# Fitting a nanobody to the surface of PilT

How do you grip a surface where oily side chains sit among charges of both signs? Covering the nonpolar parts is generally favorable, but any charge that loses its water along the way needs a new partner. That is the problem posed by this site on the twitching motility protein PilT from Thermotogales.

The target sequence, possibly a single domain of the protein: MRLKVSIRIFGSLSDLTKGVYYFEINPGVGQTIKDCIERLGIPHTEVYFITLNGNFVDFSKIVEDGDFYCVYPHCNLEIDENYSLTPRFKGEPRFVLDIHLGKLSKLLRMFGIYAEYGLVDDFQIVDRAKKIGGIILTRDRKLLMRRDIVYGYIIRSDFPEEQLKEVFEMYELMNWVKPFSRCLECNGELVVVDKESVSGRVPPRVFEMHDEFAMCGNCGKIYWRGTHYEHMAALINEFIKQIQ

The starting nanobody: AVQLQASGGGFVQPGGSLRLSCAASGFDFDTKAMGWFRQAPGKEREFVSAIGSSGRQTYYADSVKGRFTISRDNSKNTVYLQMNSLRAEDTATYYCARFEPRPFVRISGPSSYDVWGQGTQVTVSS

Here is the predicted structure of the unmutated complex.
């Protein structure tokens, strides 16, 4: 016997359902609201709270015939945090990106945002995110449906600049922007070093023309304020103007 | 709470060795560069050494190069400073600190660090 259950989703969750925000579904007896939501393609990491007829319920609620659930993303609504199903991320974000988000990882690093990239294996990505208290960014919904993940976000756009905008809005990254503080190649910290310490490690013209050099504390890559720097600075400023 | 606990200081004769440890808690240690500073009475806090988050890049003040070695164990959330060939002028309180990445900051500047340990005393005297 199949049940009749109604689900309404709100806000950004409808991006994951092609703009459909109301569903009538026919689950089997014994299924949870979490099972039903995940079948719609919505990972638990993006669900802030759920109500059944105006009352908070948790993910373990077994659905019943005639139930009407409302499913909310993280939003400006303040609720008693005892009813929050996934906590809001607090503090400086640290991202772990799946292999398909390489351009996004470099864009985040350009703004000085911590963005690990390069792990291919899903178990490694999950283990790494757990170790550092990080946020998984991915386009793979199945990755975020693993029950042991606390923080994760499904990237909606195909275009890296739009992806950057999504992440900036979702995690309020304007509070954490530190341009030219992080290596684009390996995510390490950049620090200013004495000119003498880079002698013989940069082209002679660059050494003669520049007095200030930065070095990645992880991989040792050297940066300076040349044409590439000026181009990146312009891109950073333009993006910040667009999102303010 | 974010905490840094420095230990391993003590009294040592010139030419001797000490190993300092700094245990970190309350933050994601292996994502942060760490540094050691020292301060003698009546003097400003001065840079000693720093190490990148992965442990691959290290930095030393000229006064300690070749004598001190910084290292870290990310599985134990601990940074170390091995001090060899100690001299009287190495006498100071040694502080560990967490680097705060910002545009155009020096690894050697104390203003580049946002969390400080309480320090451990090193005394080198005959």
């Amino acid at each position: 016997m199949r049940l009749k259950v109604s689900i309404r989703i709100f806000g950004s969750l409808s991006d994951l359902t092609k703009g459909v925000y109301y569903f009538e579904i026919n689950p089997g007896v014994g299924q949870t609201i979490k099972d039903c939501i995940e079948r719609l393609g919505i990972p638990h990491t993006e669900v802030y709270f759920i109500t059944l007829n105006g009352n908070f319920v948790d993910f373990s609620k077994i659905v019943e015939d005639g139930d009407f659930y409302c499913v909310y993303p993280h939003c400006n609504l303040e609720i008693d945090e005892n009813y929050s199903l996934t906590p809001r991320f607090k503090g400086e974000p640290r991202f772990v990106l799946d292999i398909h988000l390489g351009k996004l990882s470099k864009l985040l690093r350009m703004f000085g945002i911590y963005a690990e990239y390069g792990l291919v294996d899903d178990f490694q990505i999950v283990d790494r995110a757990k170790k550092i208290g990080g946020i998984i960014l991915t386009r793979d919904r199945k990755l975020l449906m693993r029950r042991d993940i606390v923080y994760g976000y499904i990237i909606r756009s195909d275009f890296p600049e739009e992806q950057l905008k999504e992440v900036f809005e979702m995690y309020e990254l304007m509070n954490w922007v530190k341009p030219f503080s992080r290596c684009l190649e390996c995510n390490g910290e950049l620090v200013v070093v004495d000119k003498e310490s880079v002698s013989g490690r940069v082209p002679p013209r660059v050494f003669e023309m520049h007095d200030e050099f930065a070095m990645c504390g992880n991989c040792g890559k050297i940066y300076w304020r040349g044409t590439h720097y000026e181009h990146m600075a312009a891109l950073i400023n333009e993006f910040i103007k667009q999102i303010q | 709470a974010v905490q840094l606990q420095a230990s391993g200081g003590g009294f040592v004769q010139p030419g001797g060795s000490l190993r300092l440890s700094c245990a970190a808690s309350g933050f994601d240690f292996d994502t942060k560069a760490m540094g050691w500073f020292r301060q003698a009475p009546g003097k400003e806090r001065e840079f000693v050494s720093a190490i990148g988050s992965s442990g691959r890049q290290t930095y030393y003040a000229d006064s300690v190069k070749g004598r001190f070695t910084i290292s870290r164990d990310n599985s134990k959330n601990t940074v170390y400073l091995q001090m060899n060939s100690l001299r009287a002028e190495d006498t100071a309180t040694y502080y560990c600190a967490r680097f705060e990445p910002r545009p155009f900051v020096r690894i050697s500047g104390p203003s580049s660090y946002d969390v400080w340990g309480q320090g451990t005393q090193v005394t080198v005297s005959s």

All structures here are computed, and every effect on binding comes from a calculated interface score rather than a measurement. Each mutant is compared with the baseline, the best design up to that point. Residues are numbered sequentially along each chain, not by an antibody scheme, and CDR1, CDR2 and CDR3 are the nanobody's binding loops.

## CDR3 and CDR2 along the target's strands

What does F99G, near the start of CDR3, do to the design?

Result: F99G is predicted to bind much more weakly, so phenylalanine stays. In the baseline, its ring rests against target E189 and V191. Glycine removes that surface and makes the backbone more flexible, and either change could explain the drop. The mutant cannot be placed reliably on the target, so its contacts are unknown.

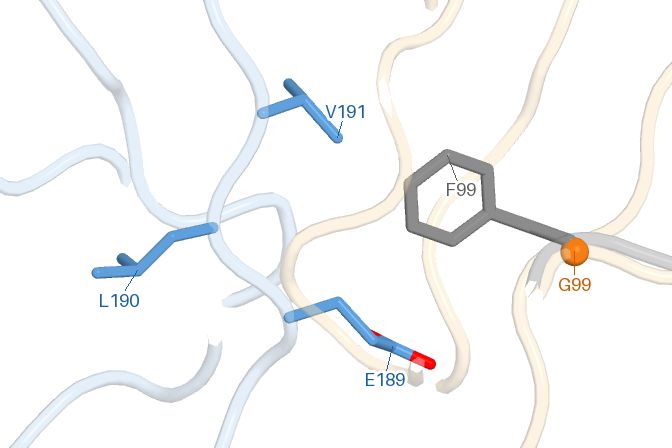
F99G laid onto the baseline pose near E189, L190 and V191, with the old side chain in gray, the new residue in orange and the target's residues in blue. Only one of the repeated predictions is pictured each time, with dashes for its possible hydrogen bonds; the discussion ignores those that don't recur across predictions.

How does Q57L+V105L, which puts leucine into both CDR2 and CDR3, fare?

Result: The pair ranks far lower and is dropped. The nanobody's Q57 normally lies against target G217 and N218, while V105 forms a backbone-to-backbone hydrogen bond with target V192. No trustworthy complex emerges for the mutant, and this comparison alone cannot divide the blame.

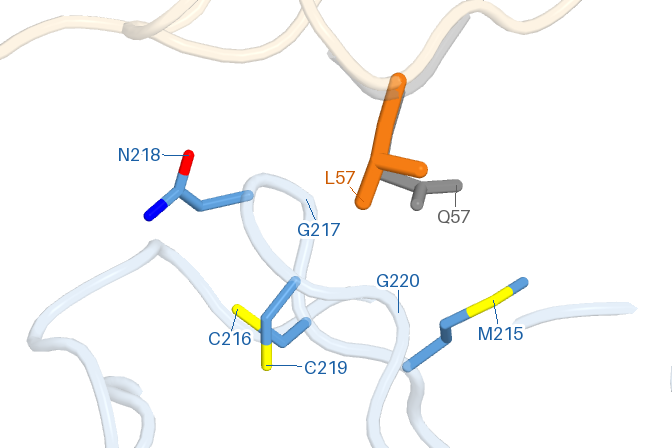
Q57L, with the double mutant overlaid on the baseline pose, beside target residues M215 through G220.

What happens with I107Y, farther along CDR3?

Result: I107Y is expected to hurt, and isoleucine is retained. The baseline's I107 makes a hydrophobic contact with target V191. Tyrosine is longer, flatter and polar at its tip, so it may fit that spot poorly, though the mutant's pose is too uncertain to confirm this.

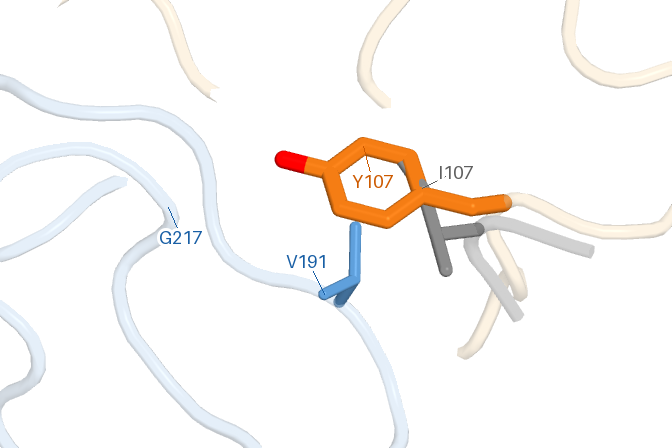
I107Y with target V191 and G217.

And what does Q57L do by itself?

Result: Q57L is inferior by the score, so glutamine remains. Its polar amide plausibly suits the target's G217 and N218 loop better than a hydrocarbon does, but again there is no dependable pose to inspect. The penalty is smaller than for Q57L+V105L, which suggests that V105L adds a cost of its own in that pairing.

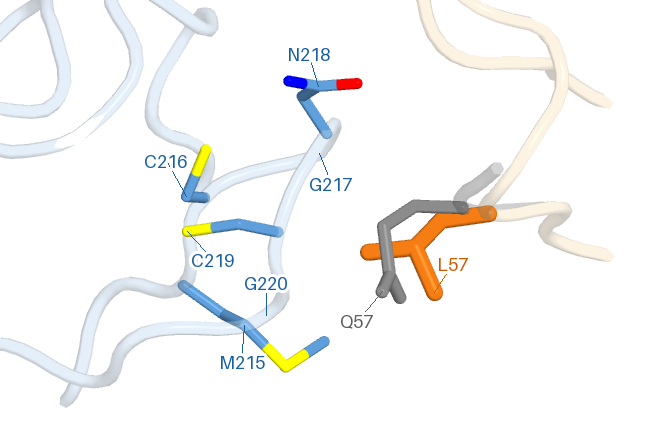
Q57L alone, next to the target segment from M215 to G220.

## The aromatic side chains

How does the interface respond to F104W in the middle of CDR3?

Result: F104W is predicted to bind more tightly and becomes the baseline. Phenylalanine touches target F180, R225 and Y229. Tryptophan gives up F180, keeps R225 and Y229, and also reaches V192, E212, F213, A214 and W224.

The larger indole probably covers this patch more fully, meeting both nonpolar residues and the carbon stems of charged ones. The gain comes despite the loss of a salt bridge between nanobody K32 and target E92.

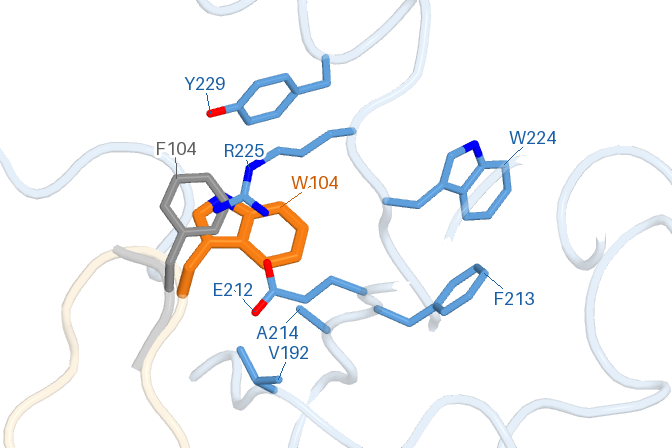
F104W among target V192, E212, F213, A214, W224, R225 and Y229.

Where does Y59W, an exchange of rings in CDR2, rank?

Result: It ranks higher, and W59 is carried forward with W104. Both rings lean on target V191, and elsewhere nanobody K32 picks up a salt bridge with target E189. Tryptophan may shield the valine better, but its partner is unchanged in this comparison, so the contacts do not settle the cause.

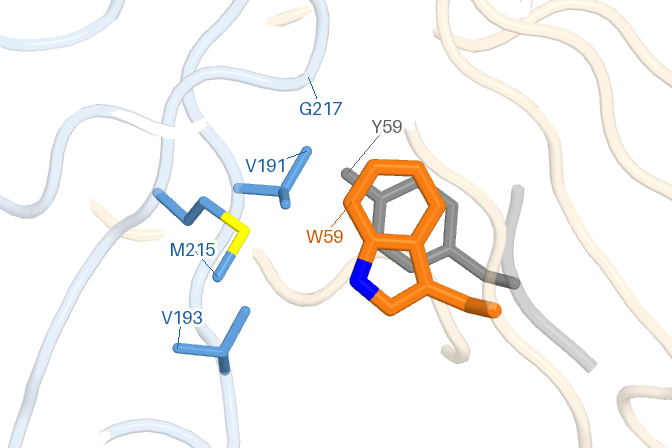
Y59W near target V191, V193, M215 and G217.

## The middle of CDR3

What is the effect of P103W, right beside the nanobody's W104?

Result: P103W is expected to hurt badly, and proline is kept. In the baseline, P103 nestles against K178 and P179 in a target loop. The mutant has no convincing placement, but a bulky indole may simply lack room here. Losing proline's restraint on the backbone could also contribute.

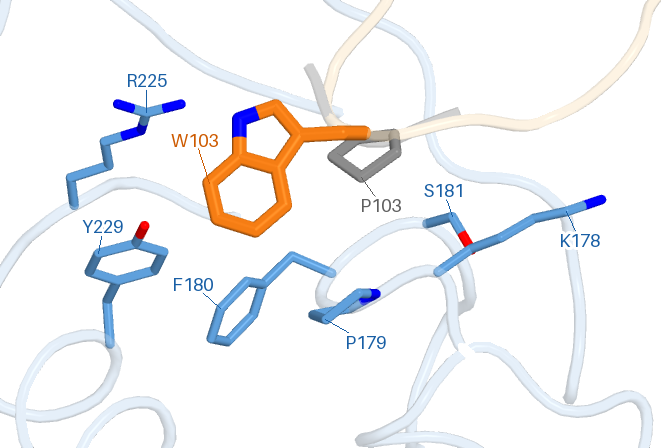
P103W with target K178, P179, F180, S181, R225 and Y229.

What about V105A, on the other side of W104?

Result: V105A is superior by the score and joins the baseline. Alanine preserves the main-chain hydrogen bond with target V192, and nanobody I107 gains its own backbone bond to the same residue. Meanwhile, nanobody D28 loses touch with target I132, as does W104 with target A214.

A reasonable inference is that a smaller side chain lets CDR3 settle closer to the target strand. That also fits the apparent cost of leucine at this position.

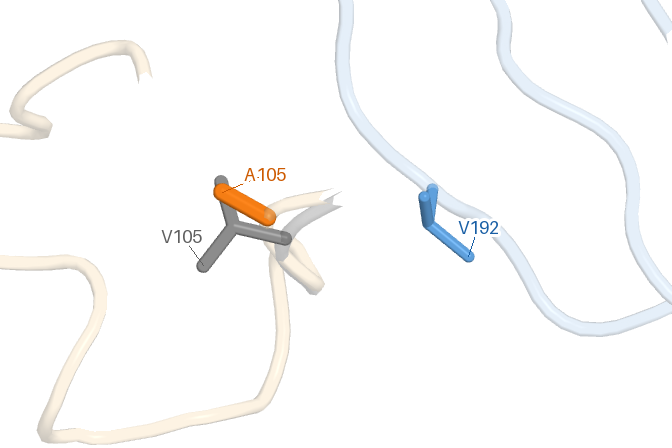
V105A beside target V192.

## CDR1 and the target's basic patch

How does D28T+A33V, a double substitution in CDR1, compare?

Result: The pair is expected to help, and both substitutions are carried forward. D28 forms salt bridges with target R94 and R128, whereas T28 hydrogen-bonds to R94 and sits against I132. Position 33 keeps its backbone hydrogen bond to target E189. Nanobody D30 also recovers a salt bridge with R128 that is seen in the starting model.

Threonine's hydroxyl and methyl groups seem well matched to a spot with both arginine and isoleucine. Still, neither substitution is tested alone, so the credit belongs to the pair.

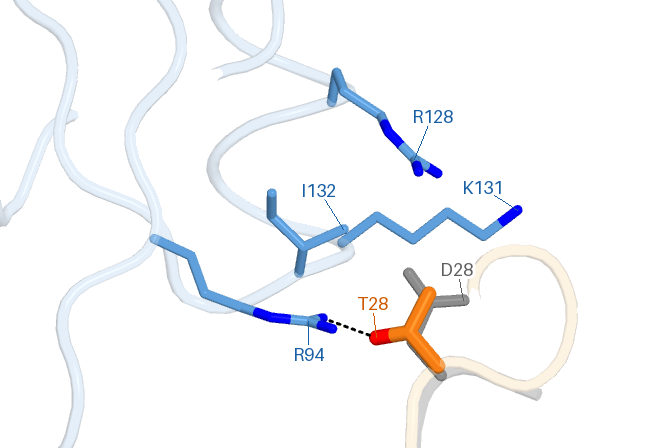
D28T with target R94, R128, K131 and I132.

What follows from D30Y, which trades a CDR1 charge for a ring?

Result: Predicted binding is essentially unchanged, and D30 stays. Its salt bridge with target R128 becomes a hydrogen bond from tyrosine, while nanobody R106 gains a salt bridge with target E212. These changes may offset each other, or R128 may be served about as well by either polar partner.

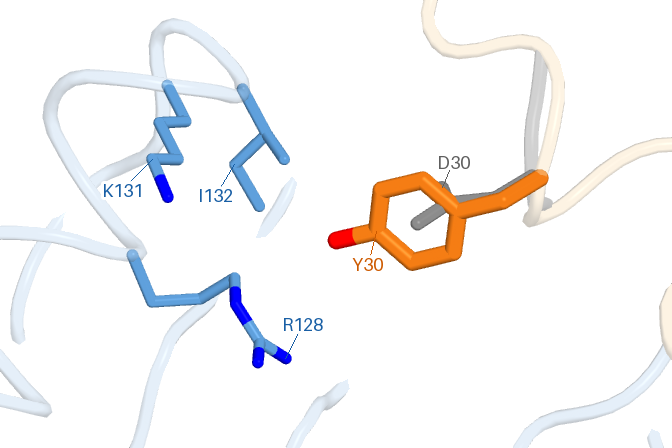
D30Y near target R128, K131 and I132.

## Charge and shape across CDR3 and CDR2

What does P103E, placing an acid in CDR3, do?

Result: P103E ranks about level with the baseline and is not adopted. Proline's contacts with target K178 and P179 give way to a hydrogen bond between glutamate and target Y229. Proline therefore appears replaceable, which makes bulk a likelier explanation for the P103W result than lost rigidity.

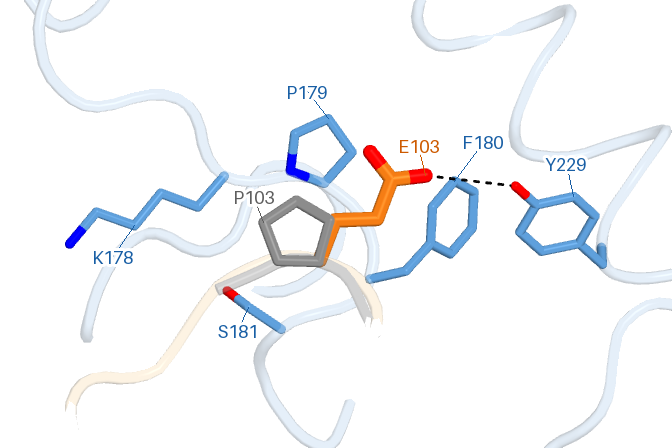
P103E alongside target K178, P179, F180, S181 and Y229.

How does I107V, which trims a carbon from a CDR3 side chain, perform?

Result: The score hardly distinguishes the two, so I107 remains. Valine maintains both the contact with target V191 and the backbone bond with V192, although nanobody T28 loses its hydrogen bond to target R94. Taken with I107Y, this suggests that a compact, branched hydrocarbon matters more here than its exact length.

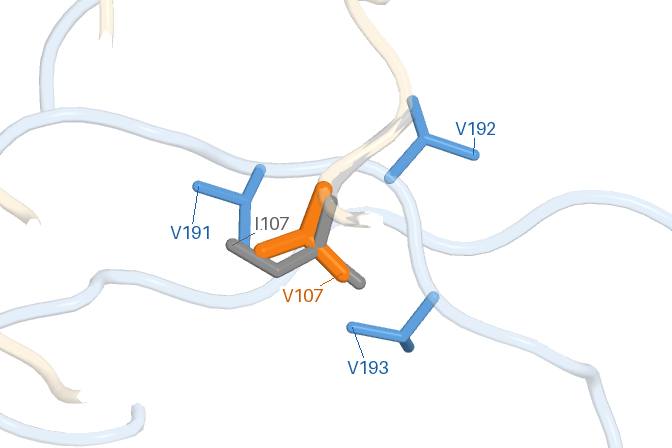
I107V next to target V191, V192 and V193.

What comes of S53P+R106Y, with one substitution in CDR2 and one in CDR3?

Result: This mutant is predicted to bind more weakly and is set aside. S53 bonds through its backbone to target G217 and also hydrogen-bonds to N218, whereas proline merely rests against N218. Y106 keeps arginine's contact with target V192 but swaps the D194 salt bridge for a hydrogen bond to E212. The nanobody also loses the T28 bond to target R94 and the W104 contact with target F213.

Proline has neither a backbone NH nor a hydroxyl, and tyrosine has no positive charge. Either substitution, or both, could be responsible.

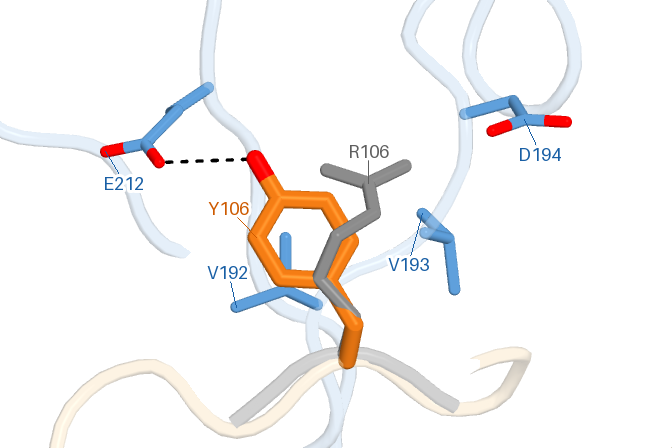
R106Y with target V192, V193, D194 and E212.

Where does R56K+E100D, which shortens side chains in CDR2 and CDR3 while keeping their charges, land?

Result: It roughly ties with the baseline, which is left as it is. R56 hydrogen-bonds to the backbone of target N218, but lysine finds no consistent partner. E100 forms a salt bridge with target K178, which aspartate only grazes. These polar contacts may add little net benefit, perhaps because water competes for them.

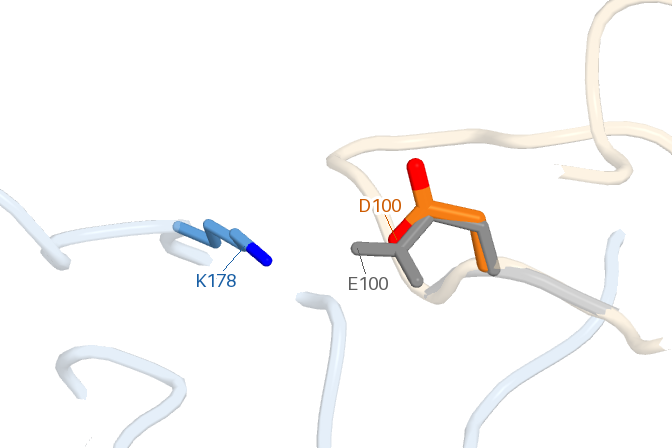
E100D and target K178.

## The whole interface

The best design overall is D28T+A33V+Y59W+F104W+V105A. It ranks far higher than the starting nanobody, and its interface is predicted with confidence.

Its sequence: AVQLQASGGGFVQPGGSLRLSCAASGFTFDTKVMGWFRQAPGKEREFVSAIGSSGRQTWYADSVKGRFTISRDNSKNTVYLQMNSLRAEDTATYYCARFEPRPWARISGPSSYDVWGQGTQVTVSS

In the model of this design, W59 spans target V191, V193 and M215. W104 covers its broad patch, with target A214 once more included, while A105 and I107 hold the backbone of target V192.

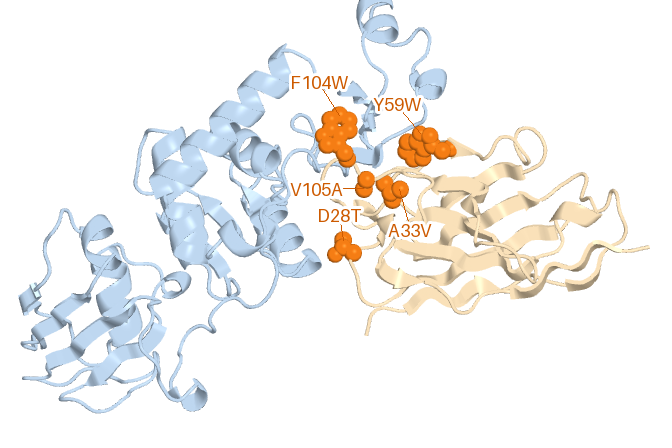
The final complex, with the target in pale blue, the nanobody in pale orange and side chains that differ from the start as orange spheres.

## What this target wants from a binder

The predictions favor a nanobody built around the target stretch from E189 to D194. They prefer tryptophan at binder position 104, facing the patch around target W224 and Y229, and they surround target V191 with tryptophan at 59, phenylalanine at 99, and isoleucine or valine at 107. A small alanine at 105 appears to suit the backbone pairing with target V192.

Around that core, the score favors polar glutamine at binder position 57 and the combination of T28 and V33. It also supports keeping S53 and R106, which are tested only together. There is more latitude at 30, 56 and 100, and position 103 accepts proline or glutamate.

The substitutions expected to hurt are glycine at 99, tryptophan at 103, tyrosine at 107, S53P+R106Y, and leucine at 57, especially alongside leucine at 105. In these models, a larger ring pays off where an aromatic side chain already meets the target, while the nearby CDR3 positions 103, 105 and 107 are best kept free of bulky groups.